Side-chain replacements in an antibody Fv modelled against a Neisseria nuclease family protein

The target was a PD-(D/E)XK nuclease family protein from Neisseria, possibly a single domain of it.

Target sequence: KKIGLPAVAEMAEACRKTPLTGAYDLSDISPECRCPEMGFTLHTEDFSLKRLRDWFARDDIRLPEVCRAAAETLDFHTVNGFLNGFVDMVCQDPDGNICVIDYKSNHLGTDASAYTQQAMDEAVAHHHYYLQALIYAVAAARYFKLRGQPPAAVSVRYLFLRGLDGKGGGVWRWDIDAAALEQIK

Starting Fv: VH: EVKLEESGGGLVQPGGSMKLSCAASGFTFSNKFMNWVRQSPEKGLEWVAEIRTKNKDYAIYYAESVKERFTILRDDSKSSVYLQMNSLRAEDTGIYYCSRFSPSFFIMKSNGMDVWGAGTTVTVSS VL: DIQMTQSPTSLSASVGETVTITCRTSENINDFLTWYQQKQGKSPQVLVYNAEYLADGVPSRFSGSGSGTQYSLKINSLQPEDFGTYYCQHFLDHPLTFGGGTKLEIK

Folding the sequences together gives this model.
């Protein structure tokens, strides 16, 4: 990203101060977090546009309806724009499951109260962040599978920095089962 | 075989003391947060205390109603959690459950006490 | 402390009916609310995590919903094994208080 990315240190501090799952912050859930230089390049041959649209229509992935609707309109230009990138922060919980954390600087309102779940879902749909989330999850799952540590699922957490309220607000959450991730090909 | 077993309950007079024990088996105890929850007909379920893990310096939280009278303790080498109860009152009467909280990123399995013992009964009565 | 108010306190219903139990909170808890089922003489079991996510093995006739300060547990097509007491609990911050419970009796 070329516009307004906070420093890695600022993202780590925001994650440390934000309860990602309620009364518990990141240090309560994960003794280890990494900012890996894990770049990824996925190829268009690995992701058929038809398969992506079919995958997002599945009932078992718990995707918000506004995101499902947005996925029906995906095209090759949009998909191709997400096939390269870096996984910013990866954390493990005590059972070895993986969380991918990324921050979002989107302006959805004048204060944190504007960052409702519905408002964040709509922003995720509008910017196709649900696709970015899937691609990050695929990349993370493949990385750990190759190292003999396949996760049962990959959790994605998008921190809407302007919505963070110290009580778990401003966090968009999506957990994707490894079995569902393997169905993309 | 994930199991929690409470013990140590019984009858005690007001002002007395009692220590409850909870033995865990079938899971990695040292990375779970442990809780005591009590139940009475008048109040239903009432959260009592939580003790966290070593990497959180064994941070402890108490319900206001038991602060300074109860002490939660854990011994990771014995996979056990304890509740020392002092200055007992009639309103402390109830079934005391040991319960497990597993720190997890999975929204479908986080924020819940996923394993409970069968409970041990404490009766505070003259 | 966050106050958790369940309603109704008790409820009688026939097999096959649909019932809804509610939990209101004194402040926004950001969907960090979990429902428990406790059958007579047993310890509680998690039914729904984080407002809407069914625990493993829970029948699909159960569903959770809600946001902010108001949450609901719905049980479609009641079965004899569904009687018992239902509790909500929040996980926003400590103390992790429970609601007062809803006793469901099957006629």
């Amino acid at each position: 990203k070329k516009i307004g990315l906070p420093a890695v240190a600022e993202m780590a501090e925001a994650c440390r101060k934000t309860p990602l799952t309620g009364a518990y912050d990141l240090s309560d859930i994960s003794p280890e977090c990494r900012c890996p230089e894990m770049g990824f390049t996925l190829h268009t041959e690995d992701f058929s546009l038809k398969r992506l649209r079919d995958w997002f229509a599945r009932d078992d992935i718990r995707l918000p309806e506004v995101c499902r609707a947005a996925a029906e309109t995906l095209d090759f230009h949009t998909v191709n724009g997400f096939l390269n990138g870096f996984v910013d922060m990866v954390c493990q919980d005590p059972d070895g499951n993986i969380c991918v954390i990324d921050y979002k600087s989107n302006h959805l309102g004048t204060d944190a109260s504007a960052y409702t779940q519905q408002a964040m879902d709509e922003a995720v749909a509008h910017h196709h962040y649900y696709l970015q989330a899937l691609i990050y999850a695929v990349a993370a799952a493949r990385y750990f599978k190759l190292r003999g540590q396949p996760p049962a699922a990959v959790s994605v957490r998008y921190l809407f920095l302007r919505g963070l309220d110290g009580k778990g607000g401003g966090v968009w959450r999506w957990d994707i089962d490894a079995a569902a991730l393997e169905q993309i090909k | 075989e994930v199991k929690l077993e409470e013990s140590g309950g019984g009858l005690v007079q007001p002002g007395g003391s009692m220590k409850l024990s909870c033995a865990a088996s079938g899971f990695t105890f040292s990375n779970k947060f442990m809780n005591w929850v009590r139940q009475s007909p008048e109040k239903g379920l009432e959260w009592v205390a939580e003790i966290r893990t070593k990497n959180k310096d064994y941070a402890i939280y108490y319900a206001e109603s038991v602060k300074e009278r109860f002490t939660i303790l854990r011994d990771d080498s014995k996979s056990s959690v304890y509740l020392q109860m002092n200055s007992l009152r009639a309103e402390d009467t109830g079934i005391y459950y040991c319960s497990r909280f597993s720190p997890s990123f999975f929204i479908m399995k986080s924020n819940g006490m996923d394993v409970w013992g069968a409970g041990t009964t404490v009766t505070v009565s003259s | 402390d966050i106050q958790m108010t369940q309603s109704p306190t008790s409820l009688s219903a026939s097999v096959g009916e649909t019932v809804t139990i509610t939990c209101r909170t004194s402040e926004n808890i950001n969907d960090f609310l979990t429902w428990y089922q406790q059958k007579q003489g047993k310890s509680p079991q998690v039914l729904v995590y984080n407002a809407e996510y069914l625990a493993d093995g829970v029948p699909s006739r159960f569903s959770g919903s809600g946001s902010g300060t108001q949450y609901s547990l719905k049980i479609n097509s009641l079965q004899p094994e569904d009687f018992g007491t239902y509790y909500c609990q929040h996980f926003l911050d400590h103390p992790l208080t429970f609601g007062g419970g809803t006793k469901l009796e099957i006629k």

The site comprised a loop bearing Y24, a helical turn at D28, strands carrying D93 and D175, and outlying loops at R62 and K167. All structures and effects were computed, and none was confirmed experimentally. Numbering is sequential along each chain; binder residues are marked VH or VL, and unmarked residues belong to the target. Each mutant was built from, and compared with, the incumbent, the best design up to that point.

(1) VL E27Q with VL F91V probably left the Fv binding far less tightly. The neutral glutamine in CDR-L1 gave up the salt bridge to K167, and the valine in CDR-L3 lost a backbone hydrogen bond with A23. VH P103 also parted from P94. Either replacement could have been responsible.

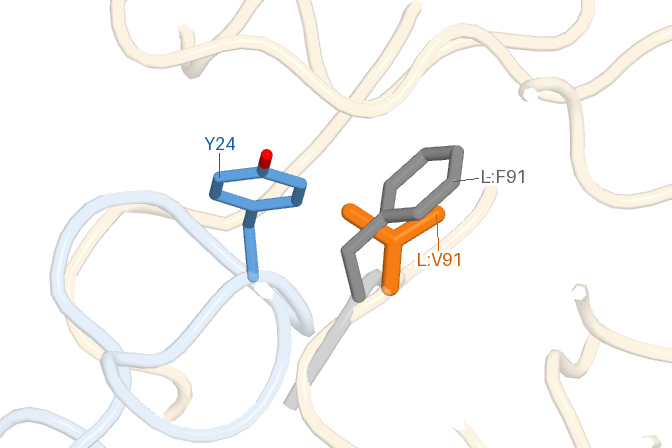
VL F91V near Y24, with the old side chain in gray, the new in orange and the target in blue. Throughout, dashed lines are the polar contacts of just the one model drawn; the text goes by what most predictions agree on, which may be fewer bonds.

(2) For VH F105Y with VL Y53R, the prediction was greatly reduced binding. No reliable complex was obtained. VH F105 in CDR-H3 had nestled among L26, I29, C91 and C99, where a hydroxyl may be hard to accommodate. VL Y53 in CDR-L2 had rested against R62, which might repel another arginine.

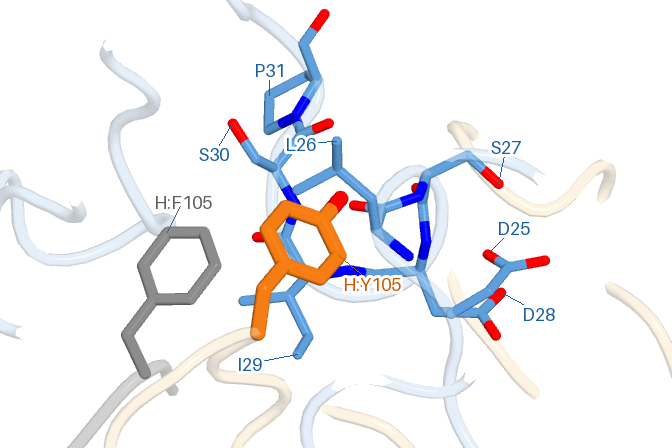
VH F105Y overlaid on the earlier pose, beside target residues D25 to P31.

(3) The mutant carrying VH F101H and VL N30D performed far worse than the incumbent in the model. Its placement was uncertain. Histidine offered a smaller, more polar ring where VH F101 in CDR-H3 had met Y24. Aspartate removed the amide with which VL N30 in CDR-L1 may have bonded to the K167 backbone.

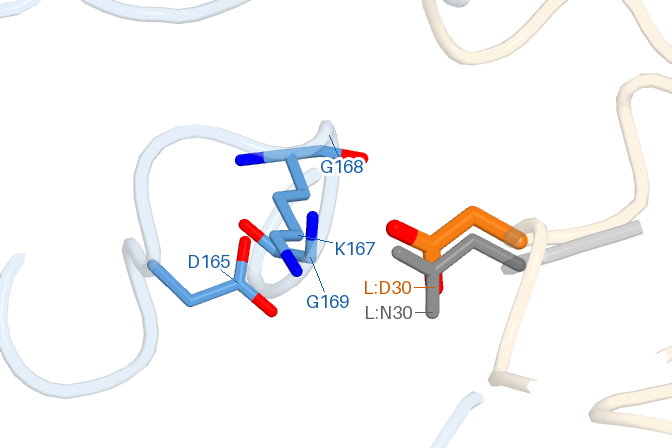
VL N30D overlaid on the earlier pose, near D165, K167, G168 and G169.

(4) With VH M108E and VL L92N, predicted binding held roughly steady, and the incumbent was retained. The CDR-H3 glutamate turned a packing contact with R62 into a salt bridge. The CDR-L3 asparagine kept the backbone bond to A23 but no longer leaned on K167, which also lost its salt bridge to VL E27. Gains and losses may have cancelled.

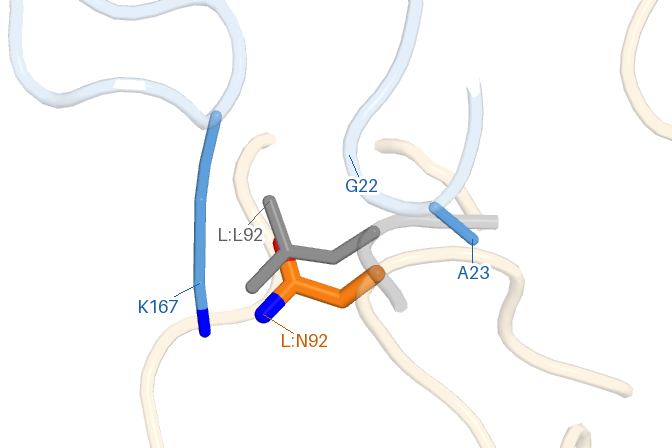
VL L92N beside G22, A23 and K167.

(5) Once VH F106Y and VL E52Y were made, the modelled interaction was strengthened. The ring of VH F106 in CDR-H3 had touched N97 and A153; tyrosine lay against A153 and D175 and hydrogen-bonded to D177, a natural partner for a hydroxyl. VL E52 in CDR-L2 had only grazed R62, and its successor made no lasting contact. This pointed to the VH change without isolating it. Both replacements were carried forward.

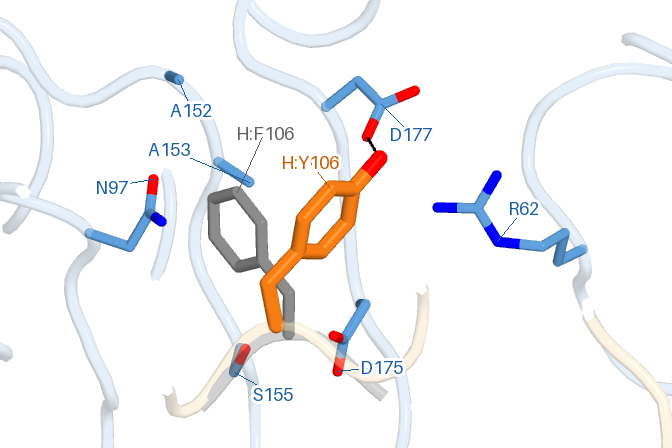
VH F106Y among N97, A153, D175 and D177.

(6) VH F101H with VH S110R gave much poorer predicted binding. The model found no dependable arrangement. The Y24 partner was again made more polar, while a large cation replaced a CDR-H3 serine that had no stable target contact. The recurrence cast suspicion on VH F101H, although it was never tested alone.

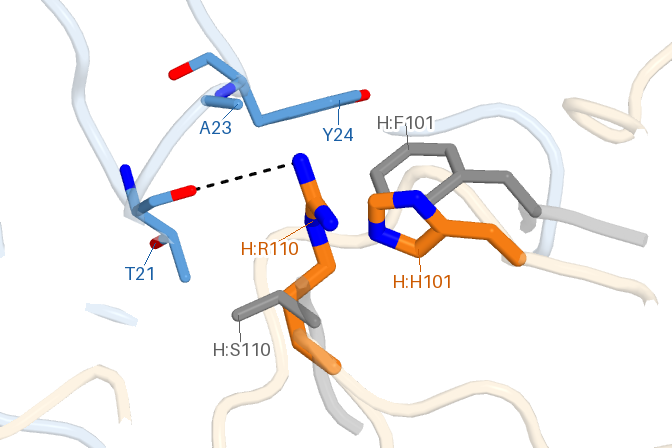
VH S110R and VH F101H with T21, A23 and Y24.

(7) VH F101P with VH S104L probably loosened binding severely. The complex could not be placed with confidence. Proline removed the ring facing Y24 and would constrain the CDR-H3 backbone, while leucine could not reproduce the serine hydroxyl's bond to D93. Every replacement of VH F101 had thus accompanied a large drop, suggesting that it supported the interface or the loop's shape.

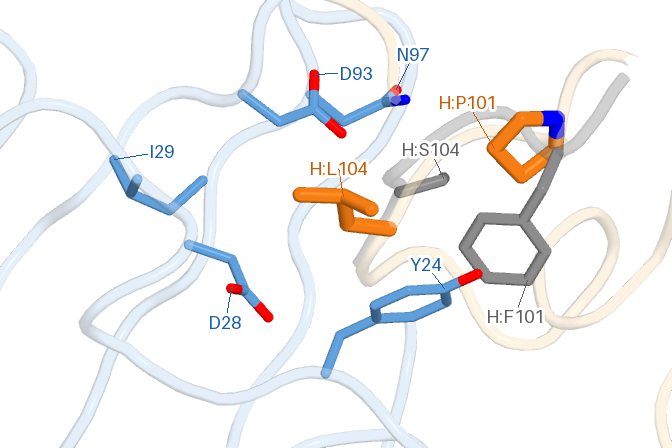
VH S104L and VH F101P with Y24, D28, I29, D93 and N97.

(8) The prediction for VH K56Y with VH S104H was reduced binding. In CDR-H2, tyrosine exchanged the lysine's bond to S27 and salt bridge to D28 for contacts with Y24, D28 and I29. Histidine touched D93 without the serine's hydrogen bond. VH F33 and VH E50 also lost contacts with Y24, so the added bulk may have displaced existing partners.

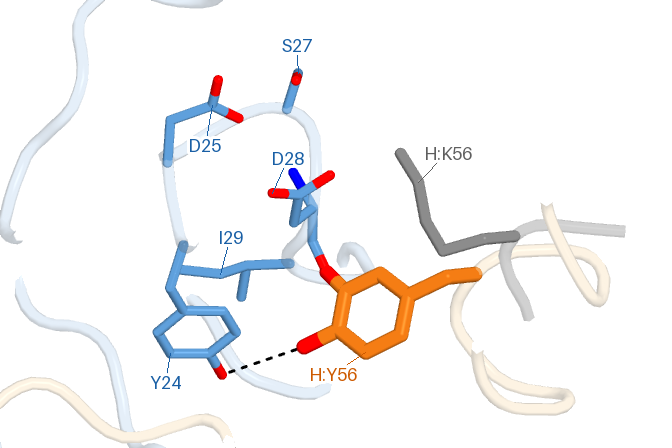
VH K56Y beside Y24, S27, D28 and I29.

(9) The VH I107L and VL N30D mutant fell behind the incumbent in the model. Leucine in CDR-H3 preserved both the packing and the backbone bond at D175. The aspartate shifted from the K167 backbone to G168 and G169, and VL F32 lost touch with G168. The disturbance therefore appeared to lie in CDR-L1, though a subtler cost of leucine was not excluded.

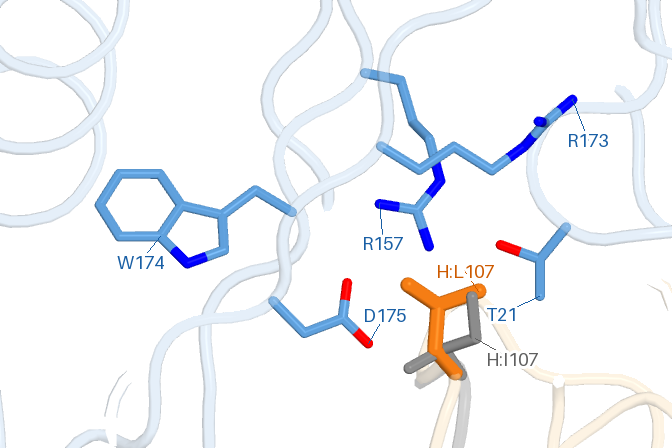
VH I107L near T21, R157, R173 and D175.

(10) With VH N55F and VH K56I, predicted binding improved greatly. In CDR-H2, the asparagine had touched P31, whereas phenylalanine spread across D28, I29 and S30. Isoleucine stayed against D28 without the lysine's polar bonds. VH P103 and VH F105 gained contact with Y24 as VH E50 and VH R52 lost it. Closer nonpolar packing plausibly outweighed the lost salt bridge, and both replacements entered the incumbent.

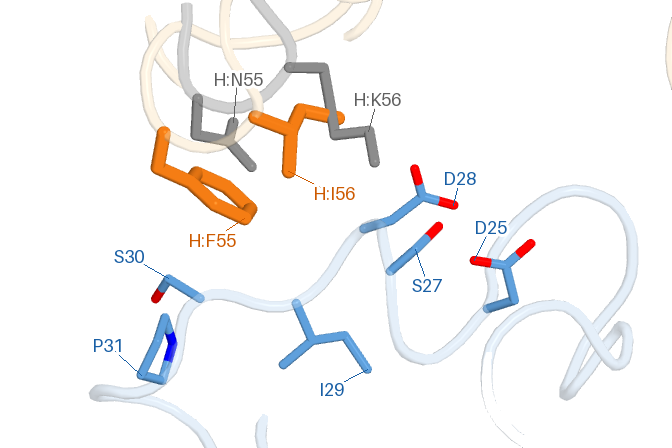
VH K56I and VH N55F along S27, D28, I29, S30 and P31.

(11) Once VH I107A and VL Y53M were introduced, the modelled interaction was badly undermined. Alanine made a backbone bond to D175 but lacked the isoleucine's side-chain contact. Methionine lost the hydrogen bond that the tyrosine now made to R62, and VL L92 withdrew from P19. The two lost side-chain contacts may both have mattered.

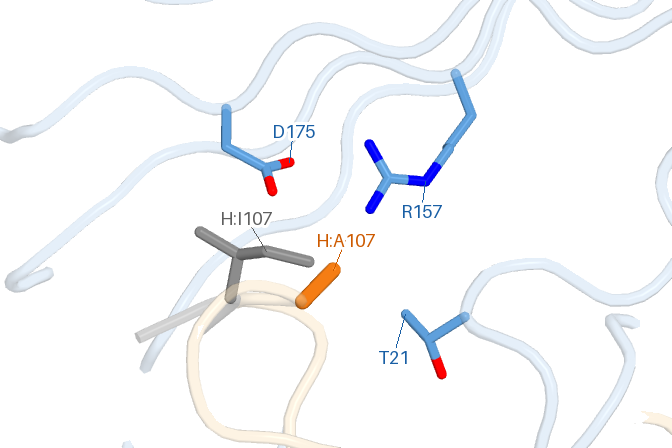
VH I107A near T21, R157 and D175.

(12) VH P103V with VH M108P resulted in far poorer predicted binding. Valine still met Y24 but missed P94, and the new proline lost the methionine's faint contacts with R62 and D177. The salt bridge from VL D93 to K167 also disappeared. Removing one proline and adding another may have reshaped CDR-H3.

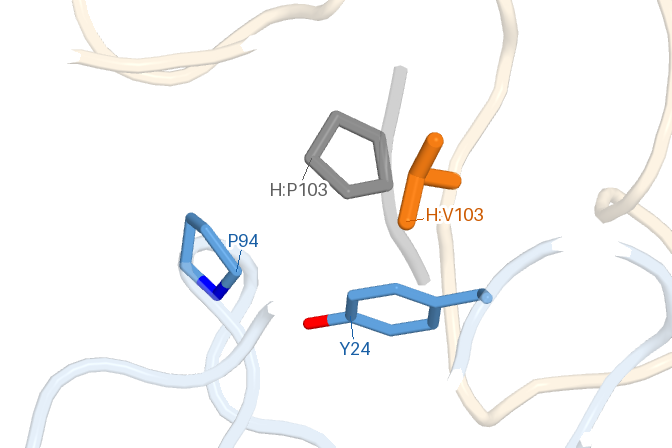
VH P103V with Y24 and P94.

(13) VH N111L with VL H94G probably left binding much weaker. The original CDR-H3 and CDR-L3 residues had only brushed the loop around A23, and neither successor held a contact, which hardly explained so large an effect. Indirect movement was possible, since VH F55 shifted toward Y24 and P94 and VH R52 lost its salt bridge to D28.

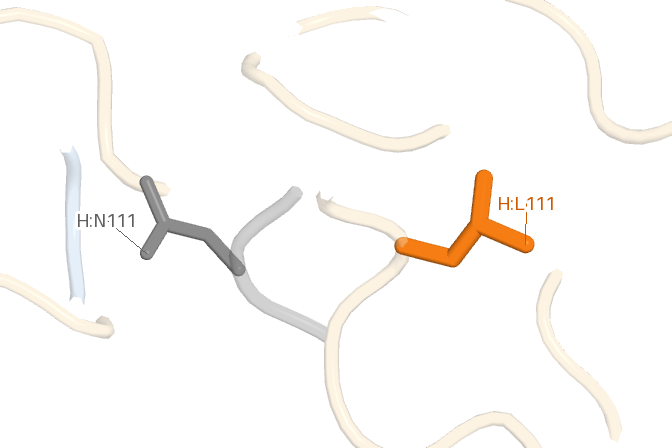
VH N111L, with the old binder overlaid on the new pose and no target residue near enough to draw.

(14) For VH F33E with VH R52P, the model called for sharply reduced binding. No trustworthy complex emerged. Glutamate replaced the CDR-H1 ring against Y24 with a negative charge, in the neighbourhood of acidic D28. Proline removed the CDR-H2 arginine that had bonded to both D28 and the A23 backbone. Either loss was a plausible cause.

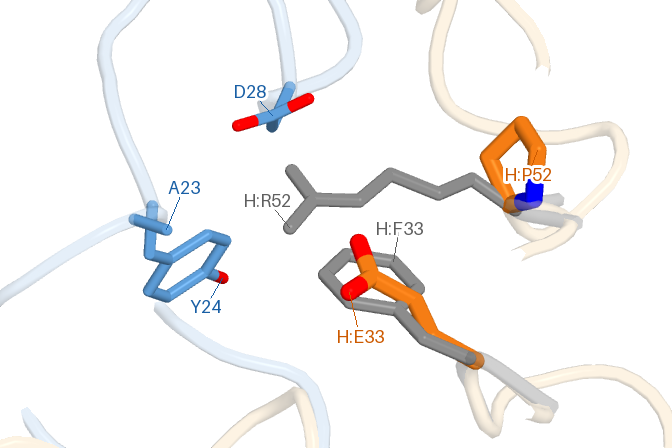
VH F33E and VH R52P overlaid on the earlier pose, with A23, Y24 and D28.

The best design was mutant 10, which combined VH N55F, VH K56I, VH F106Y and VL E52Y. It was predicted to bind far better than the starting Fv, with a confidently modelled interface.

Final Fv: VH: EVKLEESGGGLVQPGGSMKLSCAASGFTFSNKFMNWVRQSPEKGLEWVAEIRTKFIDYAIYYAESVKERFTILRDDSKSSVYLQMNSLRAEDTGIYYCSRFSPSFYIMKSNGMDVWGAGTTVTVSS VL: DIQMTQSPTSLSASVGETVTITCRTSENINDFLTWYQQKQGKSPQVLVYNAYYLADGVPSRFSGSGSGTQYSLKINSLQPEDFGTYYCQHFLDHPLTFGGGTKLEIK

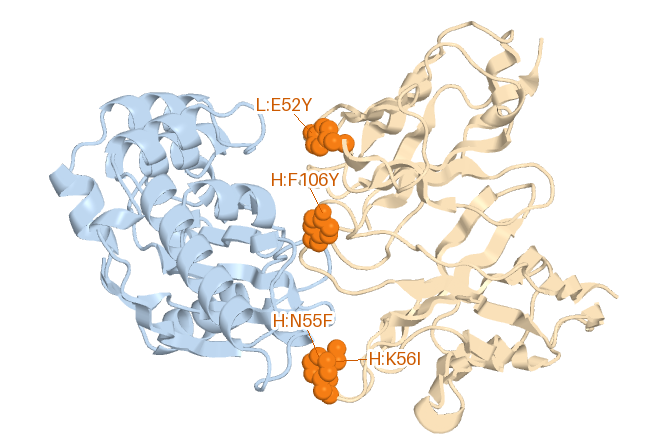
The final complex, with the target in pale blue, the binder in pale orange and the changed side chains as orange spheres.

Because replacements came in pairs, preferences at single positions remained inferences. The predictions favored nonpolar coverage from Y24 to S30, supplied by phenylalanine at VH 33, 55 and 105 and isoleucine at VH 56, with VH F105 also reaching C91, I98 and C99. Elsewhere in CDR-H3, they favored keeping VH F101 and VH P103, a small hydroxyl at VH 104 for D93, tyrosine at VH 106 near A153, and isoleucine at VH 107 against D175. The D177 bond of VH Y106 did not persist in the final model.

The favored polar partners were VH R52 for D28, VL Y53 for R62, and the acidic VL E27 and VL D93, together with the amide of VL N30, for K167. VL F32 and VL F91 held the T21 to A23 loop. The predictions argued against making the interface phenylalanines more polar, moving or adding prolines, shrinking VH I107, or assuming that residues with little target contact were free to change.